# A nanobody against a PemK/MazF family toxin

The starting design is a nanobody that, as modelled, sets all three CDR loops against a patch of strands and loops on its target, a PemK/MazF family toxin of a type II toxin-antitoxin system from Fructobacillus. All structures and binding outcomes here are predictions, with no experimental measurement behind them.

Target sequence: MYRPRQGDIIWLDFDPALGIEIKKRRPALVVSSNKFHVITKMVLVVPITSQLRKWKSRFLLNGYQVKGQVNTNQLYSFDLSQRRPIFIQKFKKQDFYQVMDLIHGNFDDSSIHKKKPLGLFLFHLNTLPNKSGTRIIRVI

Starting nanobody: QVQLVESGGGLVQVGGSLRLSCVVSGSIFSLLFMGWYRQAPGKRREMVADIVINGNTNYAGSVKGRFTISRDNAKKTSYLQMNNVKPEDTGVYYCRLEDYGSYWGQGTQVTVSS

Predicted starting complex, target first:
């Protein structure tokens, strides 16, 4: 009985799917917290794709058994009980922070110059997908 | 084009051993999941064993303890070691590969005789 945890790379069924949604069985990264999983009985994932793009929203996997790019543009909420999740490996902590930074950017309509939250400071070093380093996101 | 070629099938005595091989050729992105399925005449194709790229294995209850799946990623090959074979193990054995696509081999016949 596998229970997905944040930072797991898993392989699962994305079907049924409609339109431009990811189809078939694909690897994915678990991004939701364990508290979220317990409370909601759902898991939030972003797919990993073999269709490589030079988009800033893509995070290229380096040093992993799974090859491809994390596609941060497609966030899914799944009950995994019917989607046959299989654990593959853990995501590296530094890479996870970079992916989360990209995901958070999908919820922000402002540029760095437009972000003036109540004295808090969003620090964002999203320059290239494959650069190493720690990225810290703080949101009021 | 991705092709899966099974080999090593044939006739084997009850209680004997046989080793099946499946070689993957062509352009493949990753070897995420490799497996073996079998089909006896008049029956549905059933899972026998599978192995994930991380090395984790699963077995059908009917073969657990007798069959062993393994893989050699450098050779793009999966192996099914069949030990202590029984008459009910007779059938066509198919190699399966799942990556971003799903692929099947042509099958290899295994016949267990007394």

Numbering runs sequentially along each chain and follows no antibody scheme. CDR1 lies across target W11, P27 and the loops bearing S50 and K67. CDR2 meets target Q65 and the strand from I86 to I88, while CDR3 reaches W11, R26 and the S50 region. Every mutation is in the binder, and each mutant is built on and compared with the baseline, the best design up to that point.

## CDR3 and CDR1 near target W11 and K67

E98Q+S102D changes two CDR3 residues: E98 rests on target W11, and S102 has no lasting contact. The mutant is predicted to bind more tightly than the starting design, and it becomes the baseline. Q98 stays on W11, D102 remains free, and binder F33 gains contact with target I86. An amide may sit more comfortably than a charge beside the aromatic ring, but the two mutations cannot be judged separately.

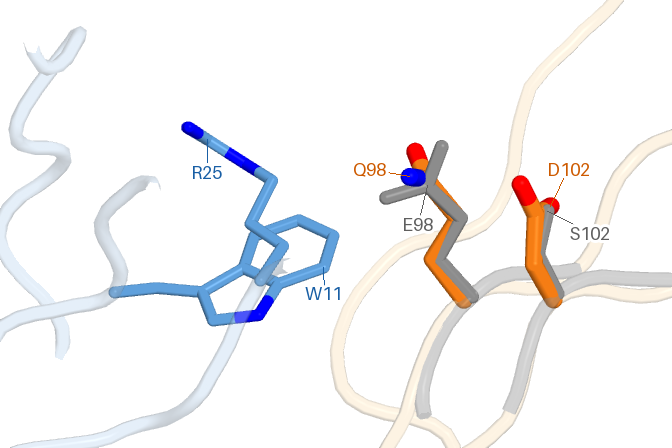
E98Q+S102D near target W11 and R25, with old side chains in gray, new ones in orange and target residues in blue. Only one of the repeated predictions is pictured each time, with dashes for its possible hydrogen bonds; a bond that most other predictions lack is treated as absent in the text.

S30E replaces the CDR1 serine that hydrogen-bonds to the backbone of target K67. With this change, the binder is predicted to hold far more loosely, and the baseline stands. No reliable binding pose emerges. Glutamate might seem a natural partner for lysine, but the original bond is to the main chain, where a short hydroxyl probably fits better.

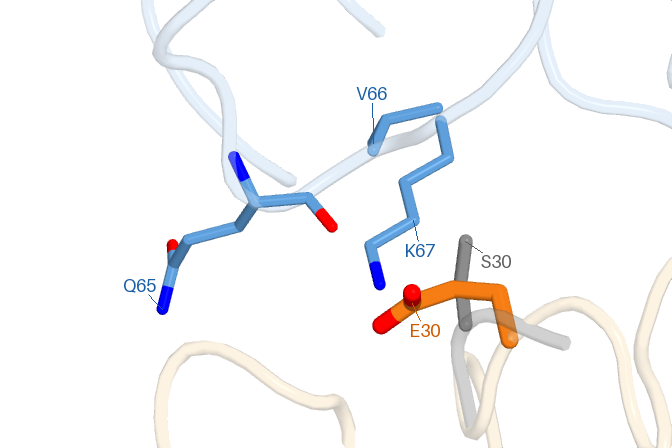
S30E beside target Q65, V66 and K67.

L32I alters a CDR1 leucine lying against target P27 and V66. Modelled in complex, the mutant is seemingly a stronger binder and is carried forward. I32 keeps P27 and trades V66 for W11. Branching closer to the backbone may direct the same hydrophobic bulk toward the tryptophan.

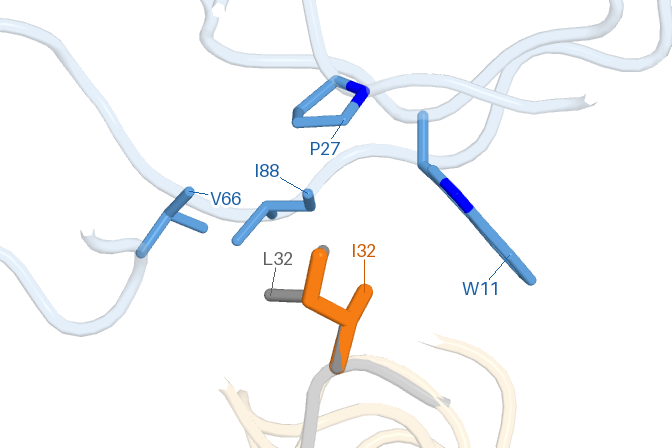
L32I among target W11, P27, V66 and I88.

## The surface from target S50 to I88

F29L+V52L+N54L spans CDR1 and CDR2. Binder F29 covers target S50, L52, K67 and G68, V52 touches target I86, and N54 lies on target I88 while hydrogen-bonding to the backbone of F87 and I88. The predicted effect is strongly unfavorable, so the set is dropped. L29 retains only S50 and K67, the binder's L52 stays on I86, and L54 shifts to target Q65 and Q89. Binder I53 also loses its backbone hydrogen bond to Q65. Leucine's side chain cannot hydrogen-bond to the strand, a plausible cost, though any of the three mutations could contribute.

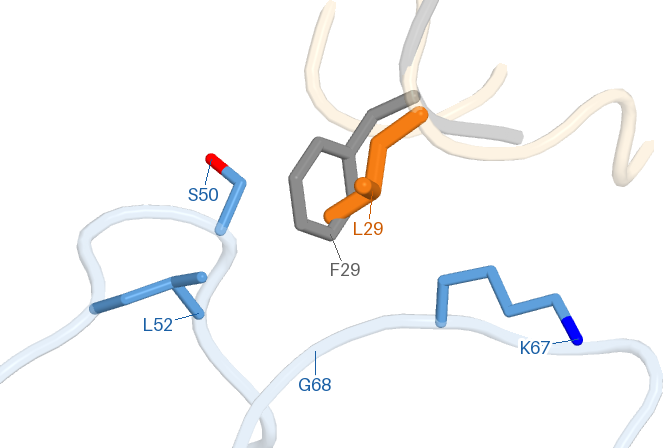
F29L beside target S50, L52, K67 and G68.

F33H+I53V+Y100I touches every CDR. F33 rests on target W11, and I53 contacts target Q65. Y100 lies against target P27, I48, T49 and S50, with a hydrogen bond from its own backbone to R26 and another to the backbone of K67. This mutant is computed to bind far less tightly and is set aside. H33 and V53 keep their predecessors' partners, but I100 reaches only S50, and binder F29 loses target G68. The missing tyrosine is the likeliest cause, although it is not isolated here.

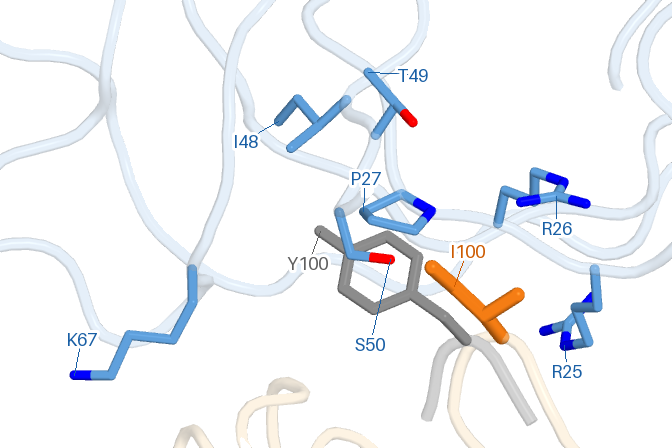
Y100I with target R25, R26, P27, I48, T49, S50 and K67.

F29Y adds a hydroxyl to the ring covering target S50, L52, K67 and G68. The binder is now expected to hold more loosely, so F29 stays. Y29 finds no stable contact. Binder D99 gains a backbone hydrogen bond to target W11, but I53 loses its bond to Q65 and N54 its bond to I88. In this setting, the extra hydroxyl seems to shift how the loops sit.

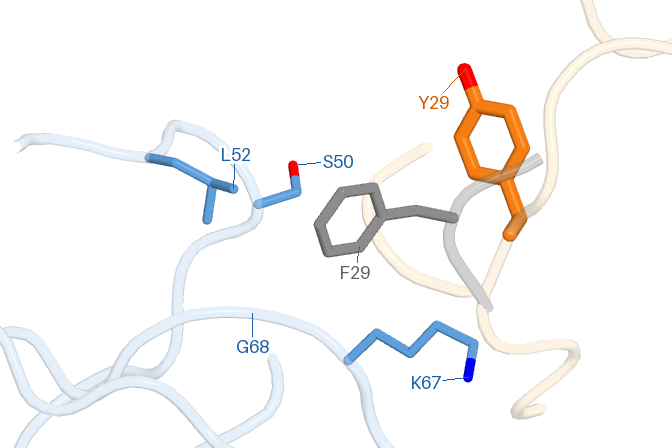
F29Y near target S50, L52, K67 and G68.

S30Y+I53R enlarges the serine bonded to the target K67 backbone and the isoleucine against target Q65. As modelled, this is a much weaker binder, and it is discarded. Its pose is too uncertain to assign contacts. Crowding along this target loop is plausible, from either residue or both.

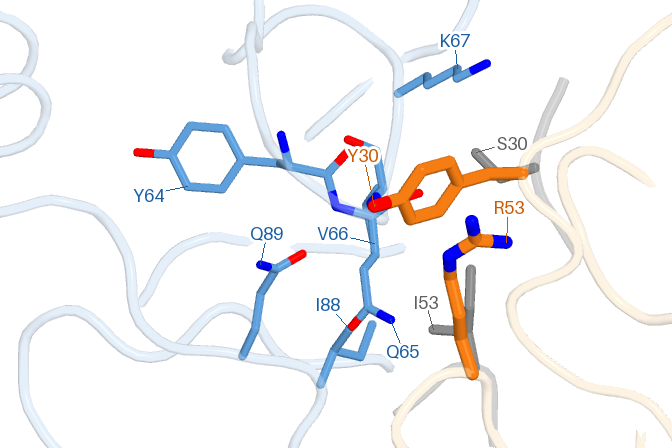
S30Y+I53R laid onto the baseline's pose, near target Y64 to K67, I88 and Q89.

S30Y+F33Y+Y100Q changes the same serine, the phenylalanine on target W11 and the tyrosine spanning target R26, P27, I48 to S50 and K67. The computed effect is strongly unfavorable, leaving the baseline unchanged. Y30 now lies on target P27, S50 and V66 and hydrogen-bonds to the backbone of I48 and S50. Q100 touches and bonds to R26 alone, Y33 remains on W11, and binder I32 gains target I88. Y30 appears to take over part of the site Y100 vacates, without replacing the original bonds to K67.

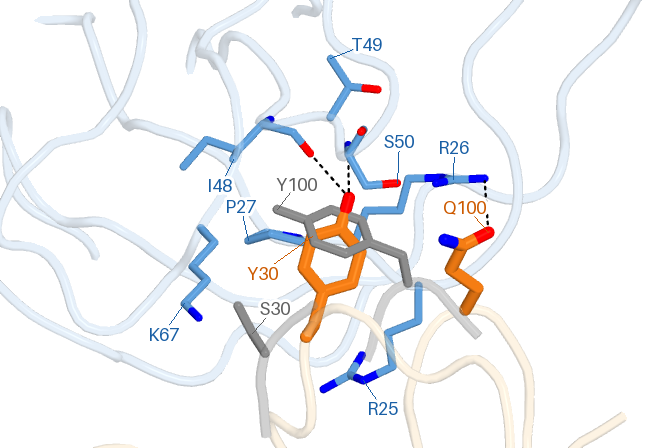
Y100Q and S30Y with target R25 to P27, I48 to S50 and K67.

## The side chains facing target W11

Q98L replaces the glutamine resting on target W11. Taken alone, it is expected to weaken binding, and Q98 is retained. Leucine also rests on W11, so the contacts do not explain the loss. With target R25 nearby, the site may prefer a polar side chain to a purely hydrophobic one.

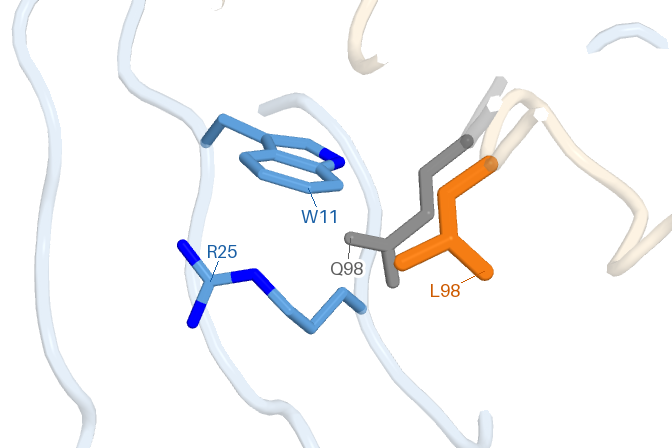
Q98L beside target W11 and R25.

F33M exchanges the CDR1 ring on target W11 for a flexible, sulfur-containing chain. The binder is predicted to hold more tightly, and M33 enters the baseline. W11 is still its partner. Methionine may adapt better to the tryptophan's surface, though the contacts alone show no reason for the gain.

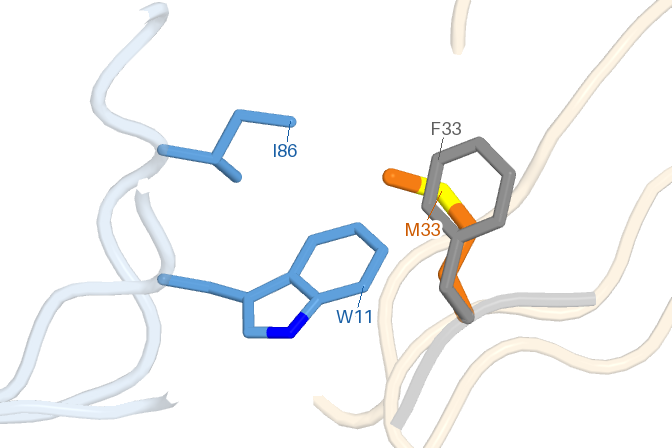
F33M near target W11 and I86.

## CDR2 and position 29

F29Y+N54S+N58R alters the ring over target S50, L52, K67 and G68, the asparagine bonded to the target F87 and I88 backbone, and N58, which has no steady partner. The modelled mutant is seemingly a weaker binder and is not kept. Y29 contacts S50, K67 and G68, S54 bonds only to I88, and R58 lies on target I86. Binder M33 moves from W11 to I86, while V52 loses I86. This reshuffled packing may be the cost.

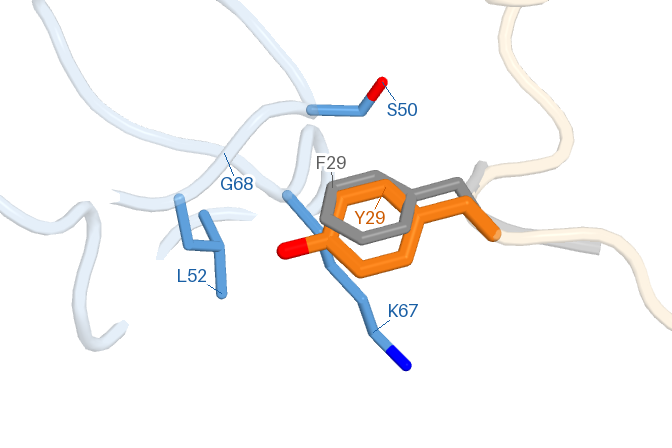
F29Y with target S50, L52, K67 and G68.

N58R now changes that uncommitted CDR2 asparagine by itself. The predicted effect is about neutral, and the baseline keeps N58. Arginine makes no lasting contact either, which suggests that it cannot alone account for the preceding loss.

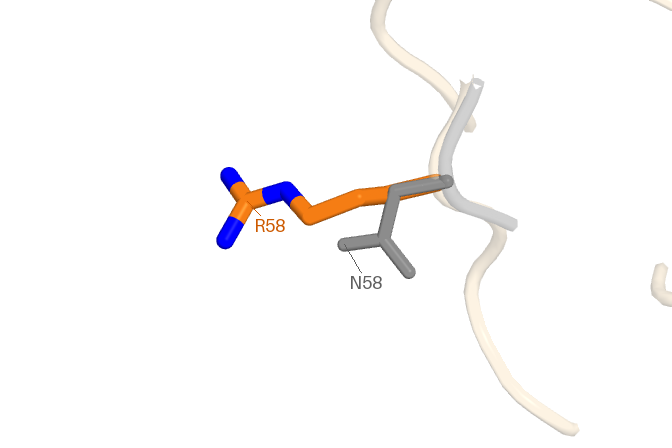
N58R, with no target residue close enough to be drawn.

F29Y+D50E+N54S revisits F29, over the target S50 and K67 loops, and N54, on the target F87 and I88 backbone. It also lengthens binder D50, which has no regular contact. This mutant is predicted to bind more tightly, and all three mutations join the baseline. E50 forms salt bridges with target R25 and R84. Y29 lies on target S50 and K67, and S54 both touches I88 and bonds to its backbone. Binder N56 picks up the bond to the F87 backbone, and V52 gains target W11 and I88.

Glutamate's extra methylene probably brings the charge within reach of the arginines. Since earlier mutants carrying F29Y are predicted to be weaker, D50E is the likeliest source of the gain, but it is never tested alone.

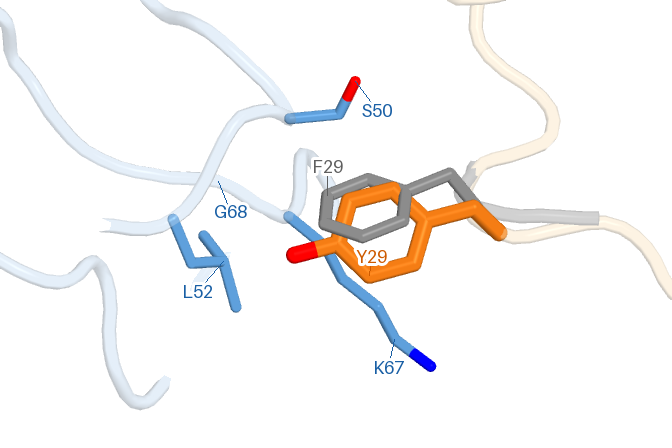
F29Y shown against target S50, L52, K67 and G68.

## The neighborhood of target K67

S30R replaces the hydroxyl bonded to the target K67 backbone with a long, positive side chain. The binder is expected to hold far more loosely, so serine stays. R30 bonds to the target Q65 backbone and lies along Q65 and K67, close to the lysine's like charge. Binder Y29 loses K67, and Y100 loses R26. Repulsion may contribute, but glutamate also fares badly here, so size and the lost serine bond are the more general explanation.

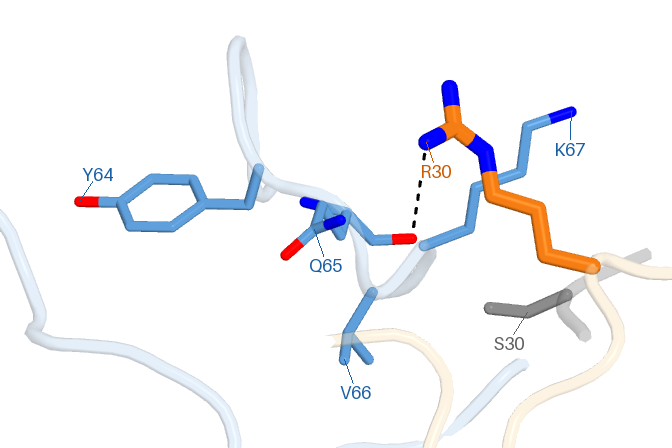
S30R beside target Y64, Q65, V66 and K67.

Y29F+I32R+Y100F changes Y29 on target S50 and K67, I32 on target W11 and P27, and Y100, which spans target R26, P27 and I48 to S50 and bonds to the K67 backbone. The modelled mutant appears to be a far weaker binder and is rejected. It has no dependable pose. Phenylalanine at 29 serves in earlier baselines, so suspicion falls on the charge placed at hydrophobic position 32 and the hydroxyl removed at 100.

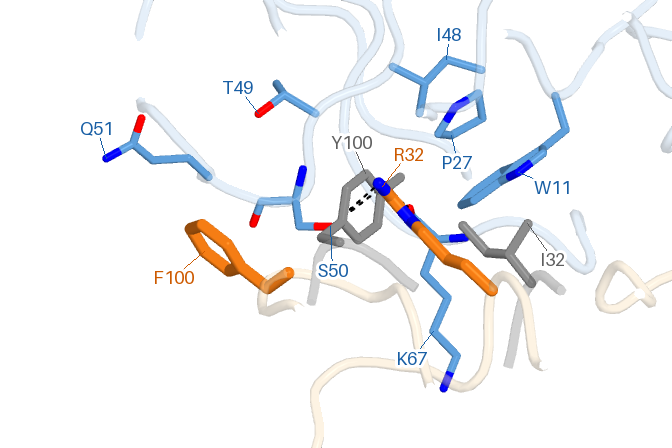
Y100F and I32R with target W11, P27, I48 to Q51 and K67.

Y100I changes only that CDR3 tyrosine, with its broad packing and its bond to the target K67 backbone. The predicted effect is strongly unfavorable, and the baseline holds. I100 touches only target S50. Isoleucine offers neither the ring's reach nor its hydroxyl, and their combined loss probably explains the result.

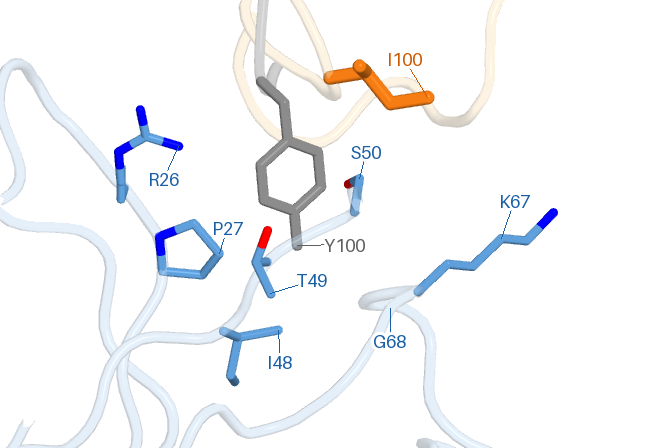
Y100I with target R26, P27, I48 to S50, K67 and G68.

## The interface as a whole

The best design carries F29Y+L32I+F33M+D50E+N54S+E98Q+S102D. It is predicted to bind far better than the starting nanobody, with a confidently modelled interface.

Final nanobody: QVQLVESGGGLVQVGGSLRLSCVVSGSIYSLIMMGWYRQAPGKRREMVAEIVISGNTNYAGSVKGRFTISRDNAKKTSYLQMNNVKPEDTGVYYCRLQDYGDYWGQGTQVTVSS

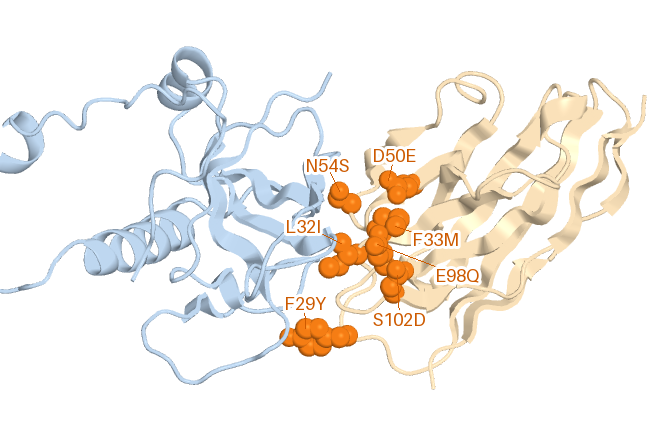
The final complex, with the target in pale blue, the binder in pale orange and side chains that differ from the start as orange spheres.

The predictions favor a small hydroxyl at binder position 30 and a tyrosine at 100, both bonded to the target K67 backbone, with the tyrosine also covering R26, P27 and I48 to S50. Around target W11 they favor isoleucine at 32, methionine at 33, valine at 52 and a neutral, polar glutamine at 98.

As a group, the preferred CDR2 residues offer a glutamate at 50 that reaches target R25 and R84, and small polar side chains at 54 and 56 that bond to the I88 and F87 backbone. Binder I53 rests on target Q65. Position 29 takes an aromatic ring, with tyrosine favored only in combination, while 58 tolerates asparagine or arginine.

The changes to avoid, as modelled, are bulk or charge at 30, loss of the tyrosine at 100 and leucine at 98. Arginine at 32 or 53 and leucine at 54 are also suspect, though they appear only alongside other mutations.